# Side-chain swaps in a minibinder against YceI

The target is the polyisoprenoid-binding protein YceI from Rhodobacterales: MRHYSICMRIILTLLIMTLPAHAERWVLSPSESVIDFIYTENETPMMGAFPEFTGWAVFDPDTPEDSTVFIQVNTEAVQLPDFVRTAFARTEDWFATTAHPMALFELTNLTSNEDYLLATGILTVKGRSRPLSTAVELVAEGDCLRATGRFPIDLLDFEIGRGTVSRLIKVGDEVTVQFDLIGRPETRLVNCG

The starting design is a 63-residue minibinder: MYEIVEAEIDEKDKEKYYTFLVKHSDGSYEYNELPEELFKFLPKDVRKAFYKAYKKFKKEVKK

This is the structural model for those sequences.
Amino acid sequence: MRHYSICMRIILTLLIMTLPAHAERWVLSPSESVIDFIYTENETPMMGAFPEFTGWAVFDPDTPEDSTVFIQVNTEAVQLPDFVRTAFARTEDWFATTAHPMALFELTNLTSNEDYLLATGILTVKGRSRPLSTAVELVAEGDCLRATGRFPIDLLDFEIGRGTVSRLIKVGDEVTVQFDLIGRPETRLVNCG
Amino acid sequence: MYEIVEAEIDEKDKEKYYTFLVKHSDGSYEYNELPEELFKFLPKDVRKAFYKAYKKFKKEVKK
């Protein structure tokens, strides 16, 4: 009797002690998410969008520093306000999408405070990699996660906007990227709202 | 997906302009006009589509 009670308690204790908090895997939902950017032509704001992207994250709210994130953006699918601008965005002056069809983000560090997450990682655009830090507001939306934020990019860091067309139309060096991302649990059917 | 359905080369104030009508896959139409100094930097496939439409119109006028 006592040996069975000890075995039951040891098994229960071992199960409790050996069941770590499990970081959940989240898959980016492109149809519910937005990635766009604001740039300037002769100081006039212009907006572009990236309608095609994929991504995933492993996120544990108790240990955010252990998280991983990977996002892949199809820059070949970039959309600008008109046909001509969209066509120029594919050229060597901009994204050079024939040679570099994808932009990538890979998280290297995630820290949390009471108000926001600070995401640090490596952004690769046009085959050039640069560190990026951005504040991310993360909230639950039903059974899903919603991540929003914005960050500046200096086009010089990526050899974008240095060609003749960009100089003629006076493309500004700074671009603001904006994101509103929905992550769904990879293995569960859920409602986000 | 797109098609260039009309294309012209015009001159205005001693500058050449490349004008073309794009038909989008949703059936909508988009008018575009570029000076020569910008047109020459368009992707090769777009420039080829322009000249295909341009040559078609010139053949029809000669008849």
């Amino acid at each position: 009797m006592r040996h069975y009670s000890i075995c039951m308690r040891i098994i229960l204790t071992l199960l409790i002690m050996t069941l770590p908090a499990h970081a959940e895997r989240w898959v980016l939902s492109p149809s519910e998410s937005v990635i766009d950017f604001i740039y300037t032509e002769n100081e006039t704001p212009m907006m572009g969008a990236f309608p095609e992207f994929t991504g995933w994250a492993v996120f544990d709210p108790d240990t955010p520093e252990d998280s991983t994130v990977f996002i892949q953006v199809n820059t070949e699918a970039v959309q600008l306000p008109d046909f001509v601008r969209t066509a120029f965005a594919r050229t060597e002056d901009w994204f050079a999408t024939t040679a570099h069809p994808m932009a990538l983000f890979e998280l290297t560090n995630l820290t949390s405070n009471e108000d926001y997450l600070l995401a640090t990682g490596i952004l690769t655009v046009k085959g050039r990699s640069r560190p990026l830090s951005t504040a991310v507001e993360l909230v639950a939306e039903g059974d899903c996660l919603r991540a929003t934020g914005r960050f500046p990019i200096d086009l010089l860091d990526f050899e974008i906007g240095r060609g003749t067309v960009s100089r003629l139309i006076k493309v500004g060096d700074e671009v603001t990227v904006q994101f509103d991302l929905i992550g769904r649990p990879e293995t569960r059917l859920v409602n986000c709202g | 997906m797109y098609e260039i359905v009309e294309a012209e080369i015009d001159e205005k104030d001693k500058e050449k302009y490349y004008t073309f009508l794009v038909k989008h896959s949703d059936g909508s139409y988009e008018y575009n006009e570029l000076p020569e100094e910008l047109f020459k930097f368009l992707p090769k496939d777009v420039r080829k589509a322009f000249y295909k439409a341009y040559k078609k119109f010139k053949k029809e006028v000669k008849k």

The target site is mostly helical and greasy. Phe83, Val84, Ala87 and Phe88 lie in one stretch, with polar Asp82, Arg90 and Thr91 nearby, while Thr164, Val165 and Leu168 lie in another. Every swap is in the binder, and contact partners numbered above 63 belong to the target.

All structures here are predicted, and every outcome is computed from them, not measured. Each candidate is built on the current lead, the best design so far, and compared with it.

## Leu34 to Tyr, Glu37 to Tyr

Problem: Leu34, on strand 3, rests against target Val84, while Glu37, on helix 1, grazes Leu168. What do two tyrosines do?

Solution: The candidate comes out far behind in the prediction, with no reliable placement on the target. Position 34 may suit leucine's compact shape, but either swap could be responsible.

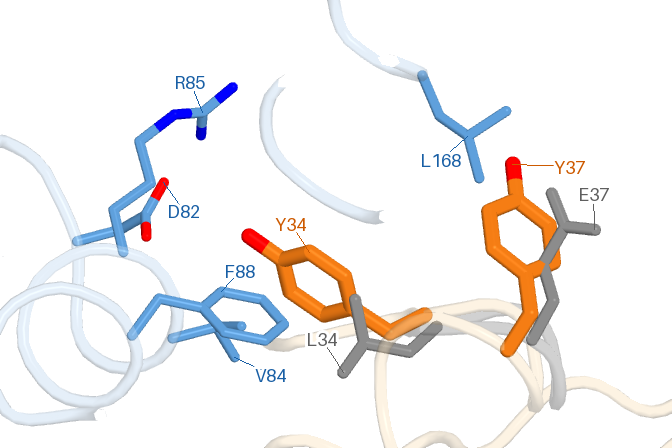
Leu34 to Tyr and Glu37 to Tyr near Val84, Phe88 and Leu168, with old side chains gray, new ones orange and target residues blue. The close-ups each come from a single predicted structure, whose polar contacts are dashed; the description keeps to bonds found in a majority of the models.

## Val22 to Ile, Pro43 to Arg

Problem: Val22, on strand 2, touches target Phe83, and the loop residue Pro43 lies against Ala87 and Thr91. How do isoleucine and arginine fare?

Solution: Predicted affinity decreases sharply, and the binding arrangement is uncertain. Isoleucine may crowd Phe83, while arginine removes proline's rigidity and adds positive charge near target Arg90.

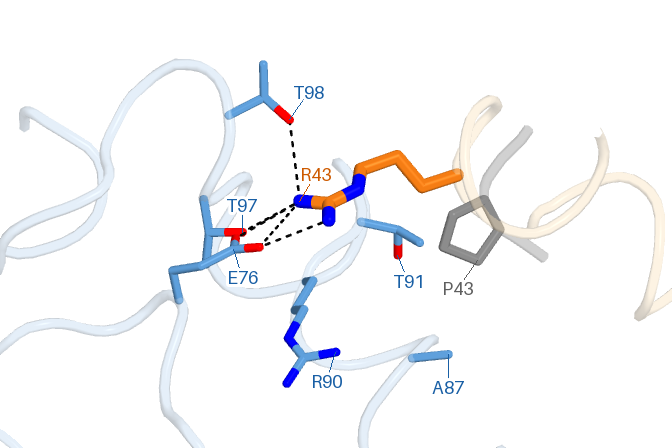
Pro43 to Arg, with target Ala87, Arg90 and Thr91.

## Tyr2 to Trp, His24 to Phe

Problem: Tyr2, on strand 1, contacts target Phe83, which His24, on strand 2, only brushes. What follows from changing both rings?

Solution: The pair is predicted to improve binding, and this candidate becomes the current lead. Trp2 and Phe24 both press against Phe83. Broader, less polar rings probably bury it more fully, though the credit cannot be divided between them.

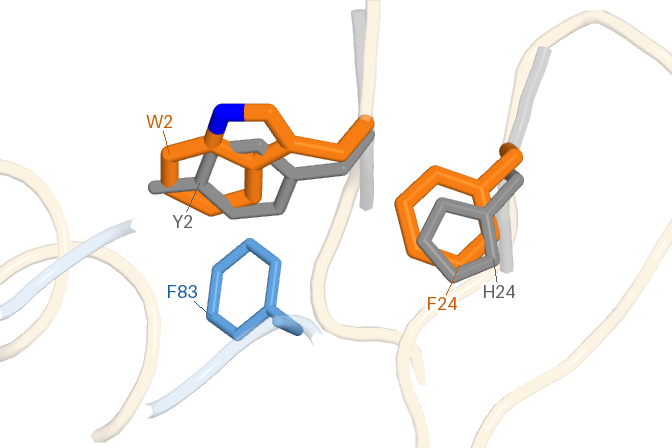
Tyr2 to Trp and His24 to Phe, with target Phe83.

## Glu30 to Gly, Asp45 to Gln

Problem: Glu30, on strand 3, touches target Asp82 and Phe83 and hydrogen-bonds to the Phe83 backbone, despite sharing Asp82's negative charge. Asp45, on helix 2, forms a salt bridge with Arg90 in the current lead. What happens without these acids?

Solution: The result is a large predicted loss. Neither new residue keeps a stable contact, and binder Pro43 loses touch with Arg90. Relief from charge repulsion apparently cannot repay the missing interactions, and glycine may also loosen the strand.

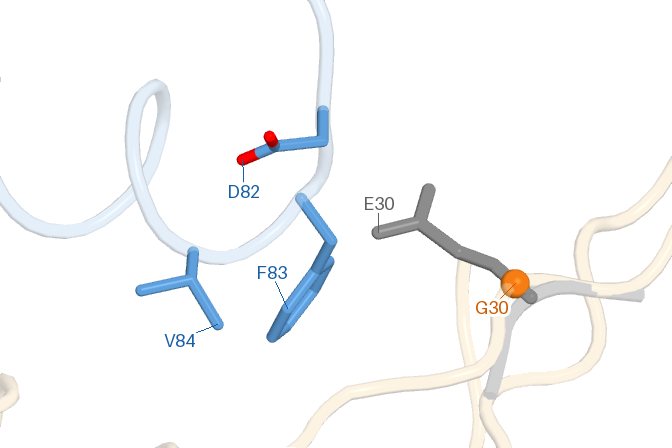
Glu30 to Gly, with target Asp82, Phe83 and Val84.

## Val22 to Ile, Leu42 to Gln

Problem: Val22 meets target Phe83, and the loop residue Leu42 meets Phe88. Can isoleucine and glutamine stand in?

Solution: This is a much poorer predicted binder, with no dependable docking position. Glutamine is plausibly too polar for Phe88, but Ile22 also featured in an earlier loss and remains a suspect.

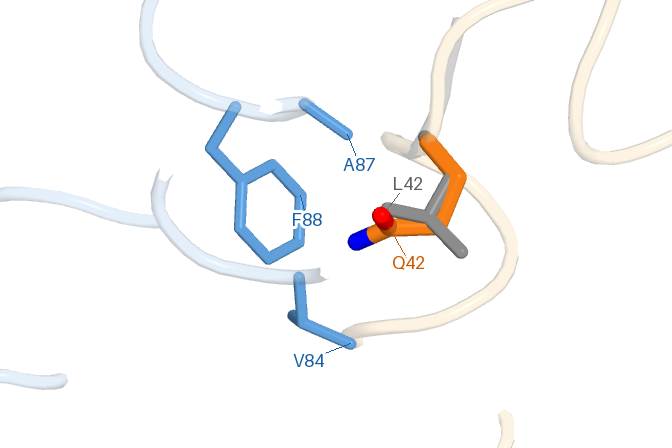
Leu42 to Gln, overlaid on the earlier design's pose, with target Val84, Ala87 and Phe88.

## Trp2 to Phe, Asn32 to Tyr

Problem: Trp2 covers target Phe83, and Asn32, on strand 3, touches Val84. What comes of shrinking one and enlarging the other?

Solution: The swaps are predicted to impair binding severely. Phe2 still meets Phe83, while Tyr32 contacts Asp82, Phe83 and Val84 and hydrogen-bonds to the backbone of the latter two. However, binder Glu30 and Phe20 stop leaning on Phe83, with Phe20 shifting to Val84. Tyrosine may win its contacts by displacing more useful ones.

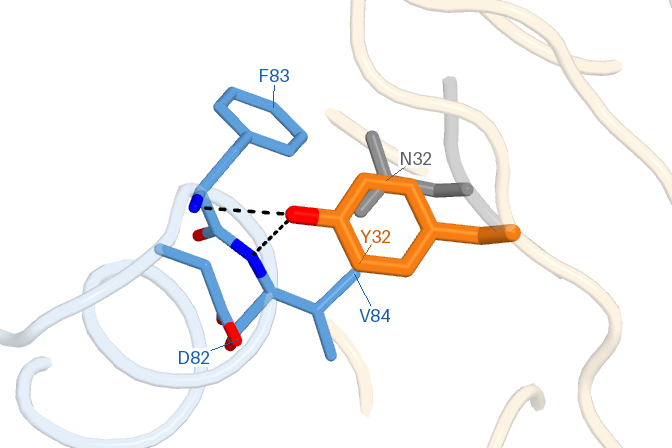
Asn32 to Tyr, with target Asp82, Phe83 and Val84.

## Trp2 to Phe, Pro35 to Leu

Problem: Trp2 lies against target Phe83, whereas Pro35, on strand 3, has no regular partner. What do phenylalanine and leucine change?

Solution: Predicted affinity is about level, so the current lead stays. Phe2 keeps the Phe83 contact and Leu35 finds none. A smaller ring seems acceptable at position 2, which points to Tyr32 as the likelier cause of the previous loss.

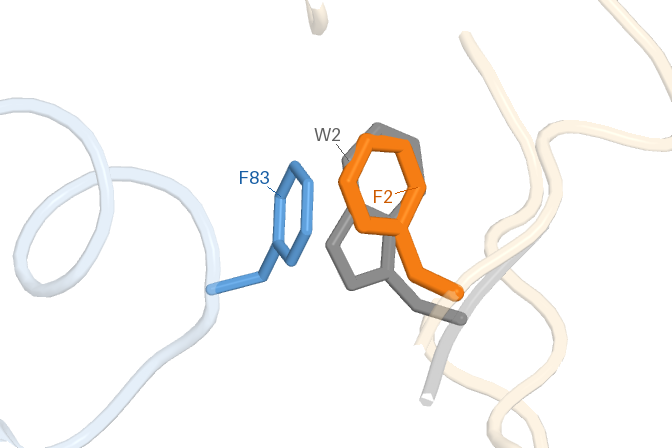
Trp2 to Phe, with target Phe83.

## Asn32 to Arg, Leu34 to Arg

Problem: Asn32 and Leu34 both contact target Val84. How does it receive two arginines?

Solution: The candidate falls far behind in the prediction, and no trustworthy complex emerges. Valine offers nothing to offset the cost of burying charge, so long, charged side chains are probably a poor match.

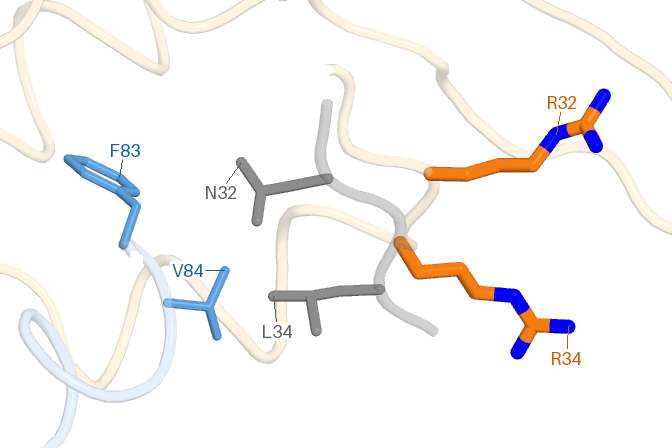
Asn32 to Arg and Leu34 to Arg, overlaid on the earlier design's pose, with target Phe83 and Val84.

## Asn32 to His, Phe41 to Asn

Problem: Asn32 touches target Val84, and Phe41, on helix 1, spans Thr164 and Val165. What if one position gains a ring and the other loses one?

Solution: Predicted binding is essentially unchanged, and neither swap is kept. His32 reaches Asp82 and Val84, binder Phe20 adds Val84, and Glu30's charge sits less close to Asp82. Asn41 retains only Val165. A gain and a loss may cancel, or both swaps may matter little.

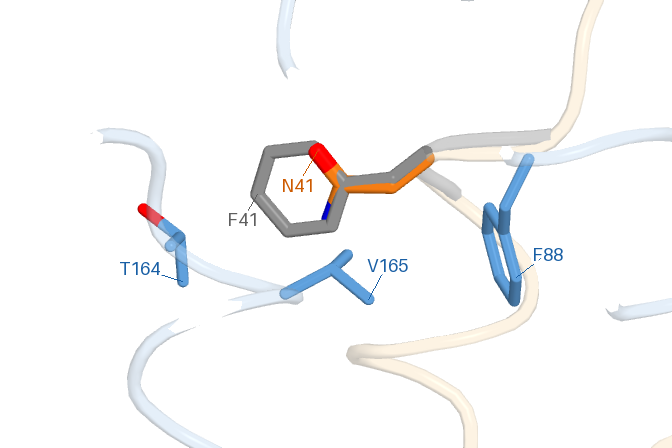
Phe41 to Asn, with target Phe88, Thr164 and Val165.

## Glu30 to Asp, Leu34 to Tyr

Problem: Glu30 hydrogen-bonds to the target's Phe83 backbone, and Leu34 rests on Val84. Will a shorter acid and an aromatic ring serve?

Solution: Predicted affinity drops steeply, and the binder's position is unresolved. Aspartate may be too short for the hydrogen bond, though Tyr34 has already appeared in a large loss.

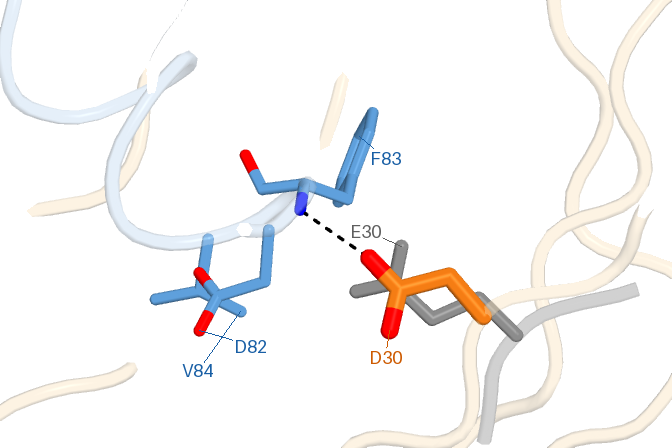
Glu30 to Asp, with target Asp82, Phe83 and Val84.

## Leu34 to Trp, Phe41 to Leu

Problem: Leu34 meets target Val84, while Phe41 meets Thr164 and Val165. What do these hydrophobic exchanges bring?

Solution: They bring a large predicted loss. Trp34 still touches Val84, but binder Asn32 no longer does. Leu41 keeps phenylalanine's partners and adds Phe88, and binder Leu38 gains Leu168. Since position 41 seemed to tolerate asparagine, a poor tryptophan fit is the likelier explanation.

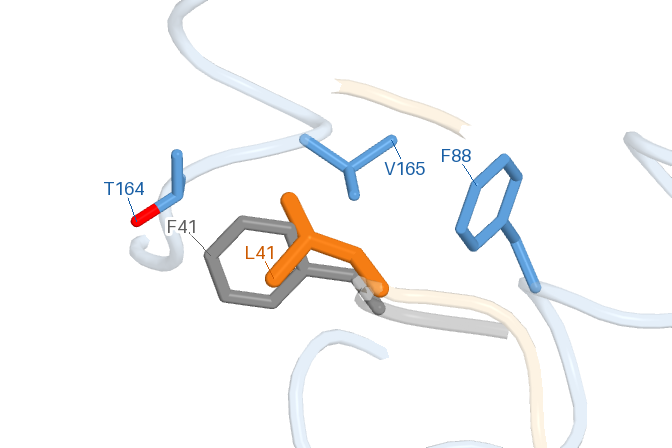
Phe41 to Leu, with target Phe88, Thr164 and Val165.

## Val22 to Leu, Glu30 to Ala

Problem: Val22 and Glu30 both touch target Phe83, with Glu30 also bonding to its backbone and contacting Asp82. How do leucine and alanine compare?

Solution: The candidate is a far poorer predicted binder. Leu22 maintains the Phe83 contact, but Ala30 has no lasting partner. Every shortened side chain at position 30 has accompanied a loss, suggesting that glutamate's reach matters, although Leu22 may contribute.

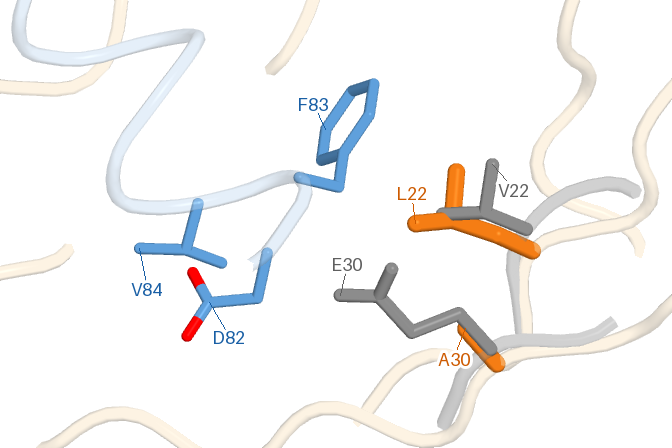
Glu30 to Ala and Val22 to Leu, with target Asp82, Phe83 and Val84.

## Leu34 to Met, Leu38 to Trp

Problem: Leu34 sits against target Val84, and Leu38, on helix 1, against Val165. What happens with a flexible chain and a broad ring?

Solution: These swaps are predicted to impair binding greatly. Met34 keeps Val84, while Trp38 trades Val165 for Phe88, Leu168 and Ile169. The ring may be too large for leucine's place, and methionine may fit less snugly.

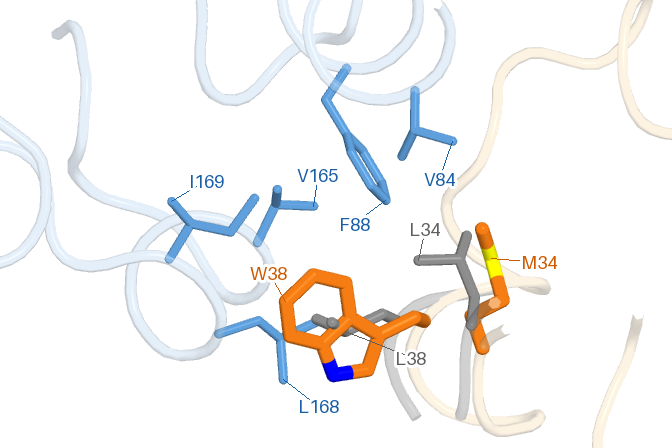
Leu38 to Trp and Leu34 to Met, with target Val84, Phe88, Val165, Leu168 and Ile169.

## Asn32 to His, Glu37 to Leu

Problem: Asn32 touches target Val84, and Glu37 has no consistent contact in the current lead. What do histidine and leucine offer?

Solution: Predicted affinity increases, and both swaps pass into the current lead. His32 contacts Asp82 and Val84, Leu37 meets Leu168, and binder Phe20 adds Val84. Leucine is a natural partner for another leucine, and histidine may fill space without tyrosine's crowding. Neither swap is tested alone.

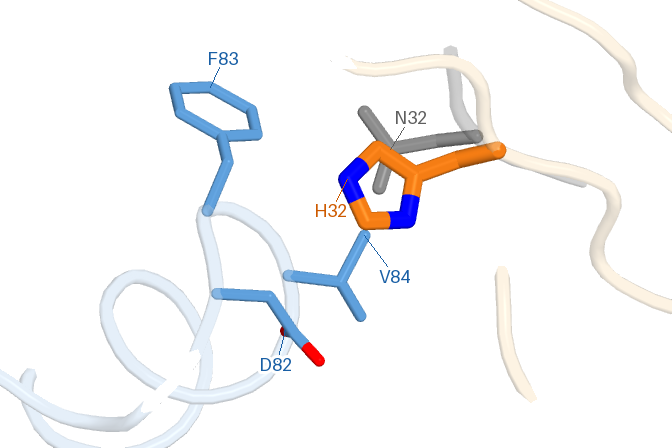
Asn32 to His, with target Asp82, Phe83 and Val84.

## Trp2 to Leu, Leu42 to Trp

Problem: Trp2 contacts target Phe83, and Leu42 contacts Phe88. Can the two residue types trade places?

Solution: The prediction puts this candidate far behind, without a credible bound arrangement. Position 2 may need a ring, and position 42 may need leucine's size as well as its greasiness.

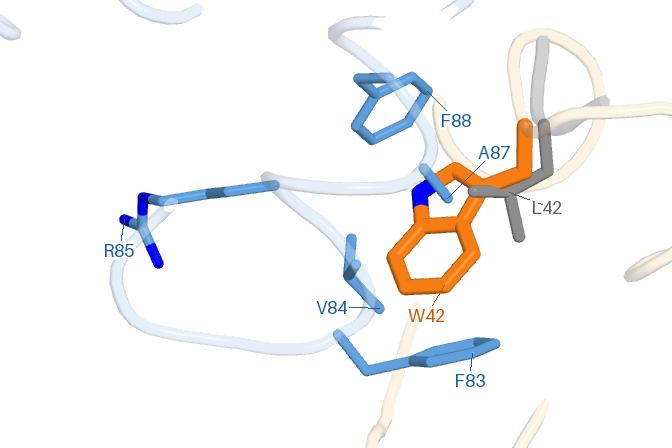
Leu42 to Trp, overlaid on the earlier design's pose, with target Phe83, Val84, Ala87 and Phe88.

## Leu38 to Phe, Asp45 to Glu

Problem: Leu38 lies against target Val165, and Asp45 pairs with Arg90. What if each grows but keeps its general chemistry?

Solution: The outcome is a predicted loss, milder than the earlier ones. Phe38 leaves Val165 for Leu168 and Ile169, Glu45 holds no steady contact, and binder Pro43 loses Arg90. The salt bridge seems to need aspartate's geometry as well as its charge, though the ring at position 38 may share the blame.

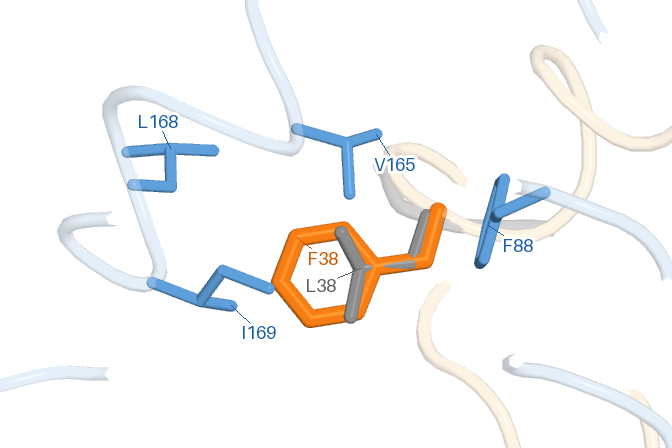
Leu38 to Phe, with target Phe88, Val165, Leu168 and Ile169.

## The final design

The best design carries Tyr2 to Trp, His24 to Phe, Asn32 to His and Glu37 to Leu. It is a far better predicted binder than the start, with a confidently modelled interface.

Its sequence is: MWEIVEAEIDEKDKEKYYTFLVKFSDGSYEYHELPELLFKFLPKDVRKAFYKAYKKFKKEVKK

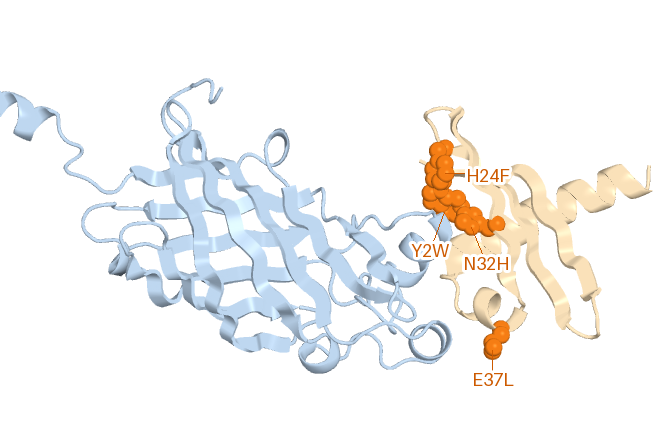
The whole final complex, with the target pale blue, the binder pale orange and side chains that differ from the start as orange spheres.

## What this target wants

The predictions favor a hydrophobic enclosure for target Phe83, built from binder Trp2 (or phenylalanine), Phe20, Val22, Phe24 and Val46. Target Val84 suits Leu34 and the modest ring of His32. Leu37, Leu38 and Leu42 meet target Leu168, Val165 and Phe88 respectively, while Phe41, against Thr164 and Val165, appears more negotiable.

They also favor keeping Glu30 for its backbone hydrogen bond, despite nearby Asp82, and Asp45 for its salt bridge to Arg90, with Pro43 lying against Ala87, Arg90 and Thr91.

Because swaps come in pairs, the cautions are inferences. The predictions argue against enlarging positions 22, 34, 38 and 42, shortening Glu30, placing tyrosine or arginine at position 32, and bringing charged or polar groups against Val84 and Phe88 in place of leucine. Added contacts are a poor guide when they displace existing ones.